Substitutions in a nanobody directed at a Ktedonobacterales haloacid dehalogenase

The nanobody covered a surface of the Ktedonobacterales haloacid dehalogenase where a helix runs through a tyrosine-bearing turn into a strand, close to both ends of the chain. All structures and changes in binding described here were computed, not measured.

Target sequence: MTIRAILLDIGGVILLFDQAQYERDAQHGPVIPDFKRYERLNEAFVHFVRQLRPYYQTATICNGGSREALNRKFRLNELVDLMVFDEEEGISKPDARIYQRTLLRLEVQAEEAIFVDDKECNVEAARQLGLHAIHFRDTEQAISSIQALLSLST

Starting nanobody: ELQLVESGGGLVQAGGSLTVSCAASGFTSLIFWIGWSRQAPGKERELVAMIGFLGIAIYADTVEGRFTISRDNAKNTLYLQMNSLKPEDTAMYYCVAKVRRKTGLKVTDRDYWGQGTQVTVSG

Numbering is sequential along each chain and follows no antibody scheme. Initially, binder Phe32 (CDR1) and Phe53 (CDR2) lay against target Tyr55 and Tyr56, while binder Met50 and Ile58 met the target's C-terminal stretch. CDR3 supplied hydrogen bonds to the target backbone and a salt bridge to target Asp81.

With R100V, in CDR3, the binder was predicted to hold the target more loosely than the starting design, which remained the current lead. Binder Arg100 had rested against target Tyr55 and hydrogen-bonded to its backbone. The variant could not be placed reliably, but a valine side chain is short and cannot donate that bond.

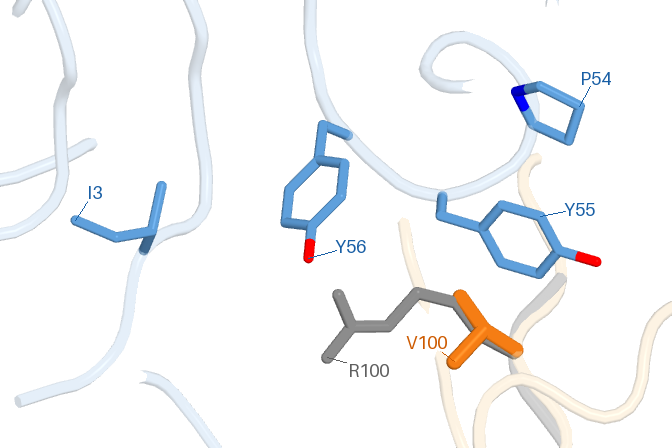
R100V laid onto the earlier pose near target Ile3, Pro54, Tyr55 and Tyr56, with the old side chain gray, the new one orange and target residues blue. Dashes in these pictures mark polar contacts in a single prediction; some don't hold up in repeat predictions, and the text doesn't count them.

All told, the F32L variant bound far more strongly in the prediction and became the current lead. In CDR1, Phe32 had touched target Tyr55 and Tyr56, whereas leucine touched only Tyr55. The contacts alone did not explain the gain, though a smaller, more flexible hydrophobic group may have fitted more easily beside the rings.

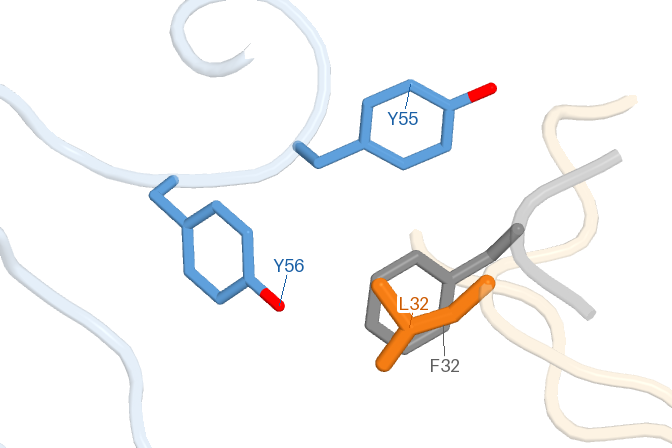
F32L beside target Tyr55 and Tyr56.

V107L was expected to leave the binder better able to bind, and it was carried forward. This CDR3 position kept its backbone hydrogen bond to target Arg4 and its contact with target Gln57, and the longer leucine now also leaned on Arg4. Binder Lys102 and Leu105 gained contact with target Gln57, suggesting a more closely seated loop.

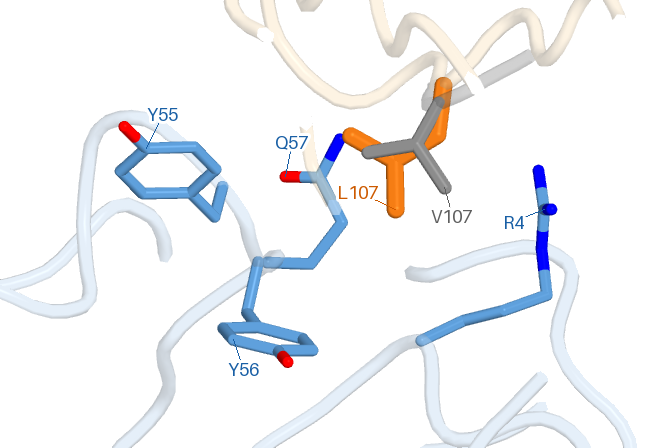
V107L with target Arg4, Tyr55, Tyr56 and Gln57.

For L32W, modelled binding was looser than in the current lead. Tryptophan kept the contact with target Tyr55 and both touched and hydrogen-bonded to target Tyr56. Nearby binder residues gained contacts too, but binder Leu30 lost target Pro54 and Tyr55, and binder Met50 lost target Thr154. The bulky ring probably rearranged CDR1 at a cost the new bonds did not repay.

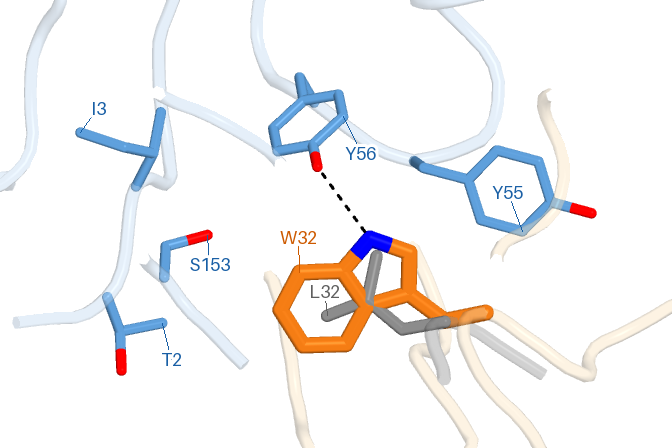
L32W among target Thr2, Ile3, Tyr55, Tyr56 and Ser153.

Overall, the K102R variant was computed to bind more weakly. Like lysine, arginine at this CDR3 position bonded to the backbone of target Arg53 and Tyr56 and paired with target Asp81. However, both it and binder Leu105 lost contact with target Gln57, so the broader guanidinium group may have fitted less well despite carrying the same charge.

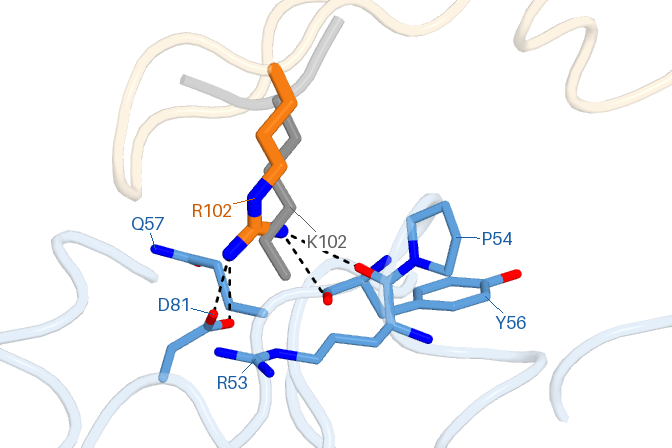
K102R with target Arg53, Tyr56, Gln57 and Asp81.

D109I was predicted to leave the nanobody far less able to bind. Its Asp109, in CDR3, had formed a salt bridge with target Arg4. No dependable pose emerged with isoleucine, which would presumably deprive that arginine of its countercharge.

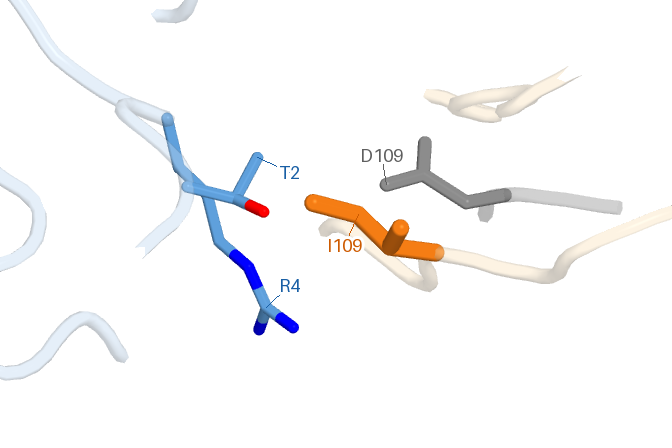
D109I near target Thr2 and Arg4.

In the case of R100T, computed binding was far looser. In the current lead, binder Arg100 lay along target Tyr55 and bonded to the backbone of target Ile3 and Tyr55, despite the nearby positive charge of target Arg4. The variant's placement was uncertain, but threonine, although polar, was probably too short to reach those backbone groups.

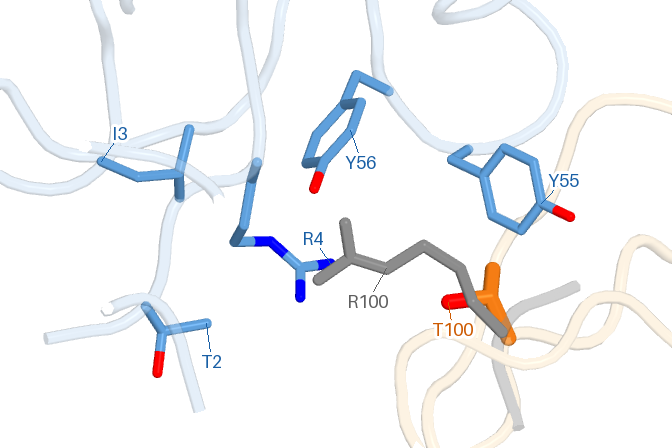
R100T superimposed on the earlier pose, with target Ile3, Arg4, Tyr55 and Tyr56.

The G104T variant bound far more weakly in the calculation. Binder Gly104, in CDR3, had made a backbone hydrogen bond to target Gln57, and its replacement gave no trustworthy complex. Glycine permits backbone angles that a branched residue resists, and the loop may have depended on them.

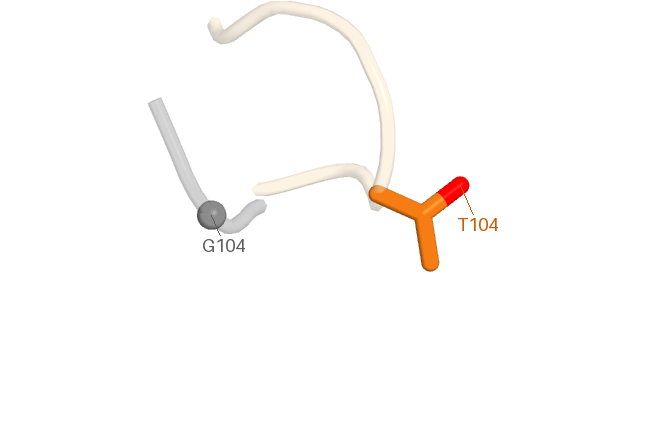
G104T laid onto the earlier pose, with no target residue near enough to draw.

L32F, which restored the starting residue, was expected to leave the binder far less able to bind. Its Leu32 had rested on target Tyr55, and the phenylalanine variant could not be positioned with confidence. The result agreed with the earlier trials at this position, where leucine outperformed both aromatic residues.

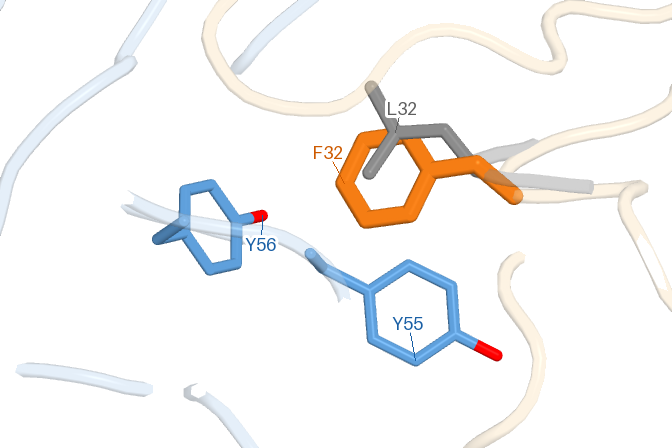
L32F overlaid on the earlier pose beside target Tyr55 and Tyr56.

With L107N, the predicted hold on the target was looser. Asparagine kept the backbone bond to target Arg4 and added further hydrogen bonds to that residue, but gave up leucine's packing against target Arg4 and Gln57. Binder Leu105 also lost target Gln57. Nonpolar contact seemed to be worth more here than polar bonds that must compete with water.

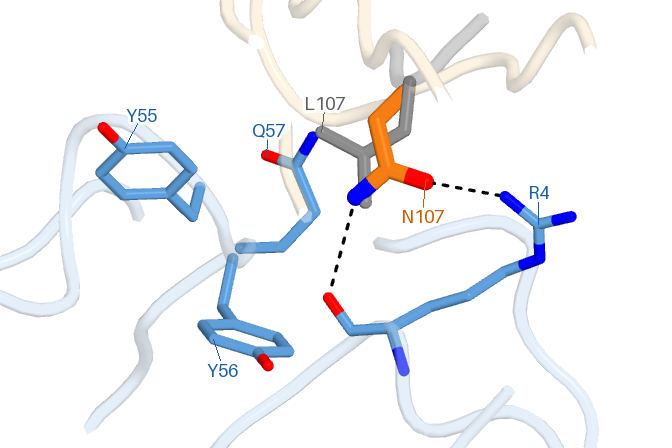
L107N with target Arg4, Tyr55, Tyr56 and Gln57.

All told, the K102Q variant was modelled as binding far more weakly. Binder Lys102 had combined hydrogen bonds to the target backbone with a salt bridge to target Asp81. Glutamine can donate hydrogen bonds but is neutral, so the lost charge was a likely cause, although no reliable pose was available to show it.

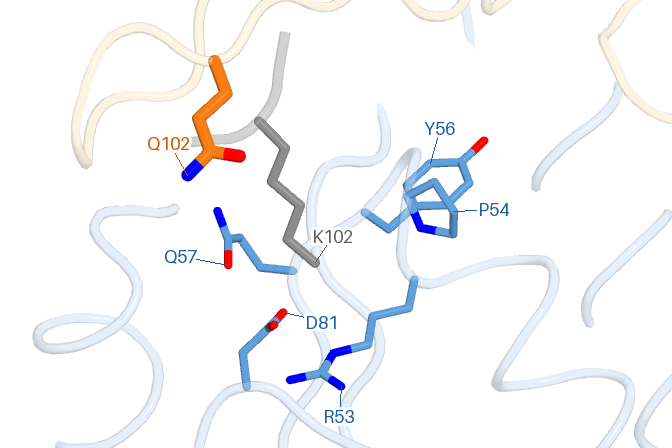
K102Q laid onto the earlier pose near target Arg53, Tyr56, Gln57 and Asp81.

R100M was computed to leave the binder far less able to bind. Its bound position was unresolved. Methionine could in principle mimic arginine's packing against target Tyr55, but not its bonds to the backbone of target Ile3 and Tyr55. Together with valine and threonine, it suggested that binder position 100 needed both reach and hydrogen-bond donors.

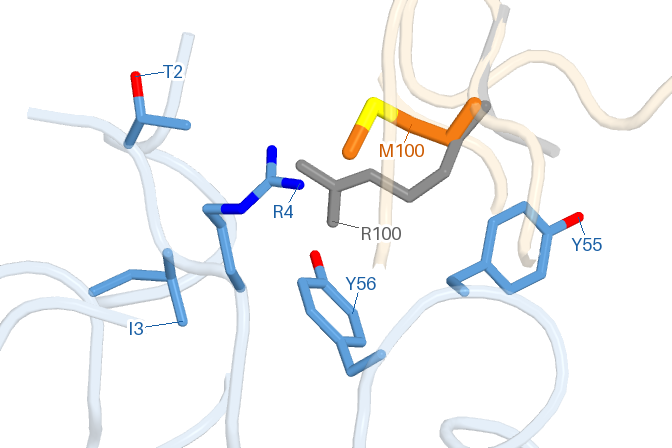
R100M superimposed on the earlier pose, with target Ile3, Arg4, Tyr55 and Tyr56.

For I58N, predicted binding was tighter, and the variant became the current lead. Asparagine at this CDR2 position touched target Ser151, as isoleucine had. Binder Leu32 gained target Tyr56, while binder Met50 and Lys102 lost target Thr154 and Gln57, respectively. A polar group may have suited the neighboring serine better, but these mixed changes offered no clear explanation.

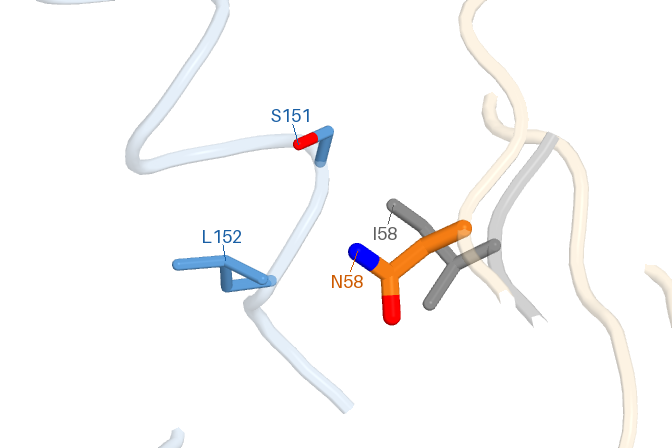
I58N beside target Ser151 and Leu152.

Overall, the K102N variant was expected to bind far more weakly. Asparagine made no lasting contact where lysine had engaged target Arg53, Tyr56 and Asp81. The binder shifted, and its Leu105 lost both the backbone bond to target Gln57 and the contact with target Asp81. Lysine's length, charge and slim tip thus appeared to anchor this part of CDR3.

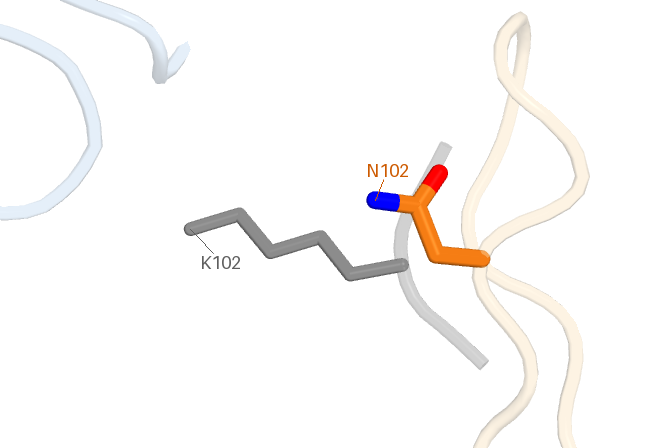
K102N with the old binder laid onto the new pose and no target residue near enough to draw.

L54W was predicted to leave the binder less able to bind. In CDR2, Leu54 had touched target Phe48, and tryptophan also reached target Gln51 and Leu52. Binder Lys102 gained target Tyr56, but binder Phe53 lost target Leu52 and binder Asn58 lost target Ser151. The large ring may have won its contacts by displacing its neighbors.

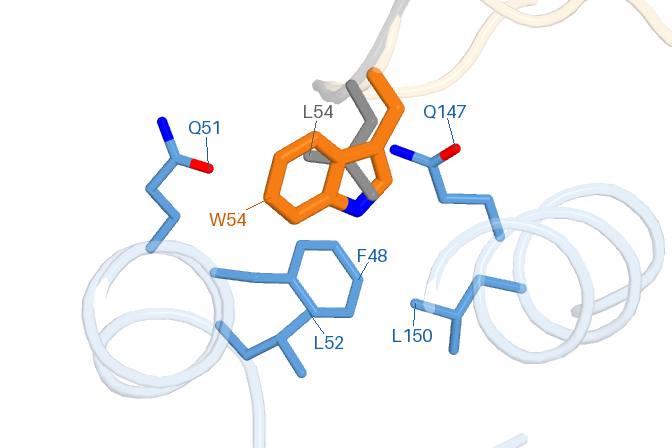
L54W among target Phe48, Gln51, Leu52, Gln147 and Leu150.

With D109Q, modelled binding was looser. Glutamine only grazed target Arg4, with which aspartate had formed a salt bridge. Among other adjustments, binder Arg100 moved its packing from target Tyr55 to target Arg4. As with isoleucine, removing the negative charge was the likely cause.

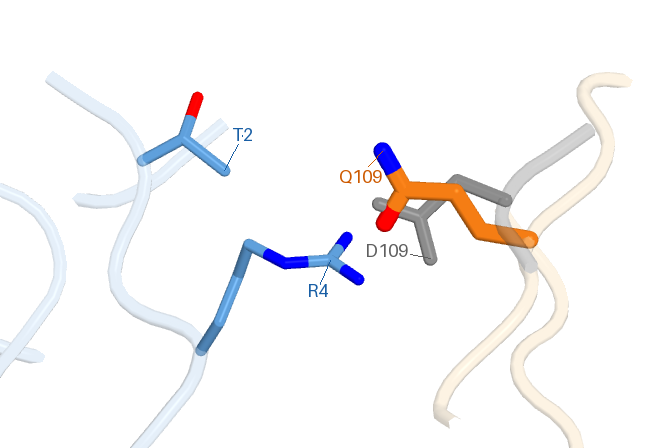
D109Q near target Thr2 and Arg4.

The best design overall was F32L/I58N/V107L, which had a confidently modelled interface and was predicted to bind far better than the starting nanobody.

Final sequence: ELQLVESGGGLVQAGGSLTVSCAASGFTSLILWIGWSRQAPGKERELVAMIGFLGIANYADTVEGRFTISRDNAKNTLYLQMNSLKPEDTAMYYCVAKVRRKTGLKLTDRDYWGQGTQVTVSG

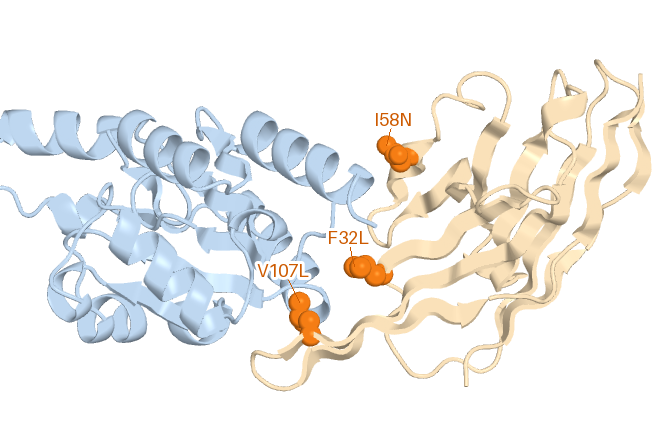
The whole final complex, with the target pale blue, the binder pale orange and the F32L/I58N/V107L side chains as orange spheres.

The predictions favored a binder anchored by charged CDR3 residues: Arg100 reaching the backbone of target Ile3 and Tyr55, Lys102 engaging target Asp81 and the backbone of target Arg53 and Tyr56, and Asp109 paired with target Arg4. They also favored glycine at binder position 104 and asparagine at 58, beside target Ser151. Leucine was preferred at binder position 32 against the target tyrosines, at 54 against target Phe48, and at 107 against target Arg4 and Gln57. The changes to avoid were neutral replacements for the charged anchors, arginine at 102, threonine at 104, aromatic bulk at 32 or 54, and a shorter or polar side chain at 107, even where the new residue added contacts of its own.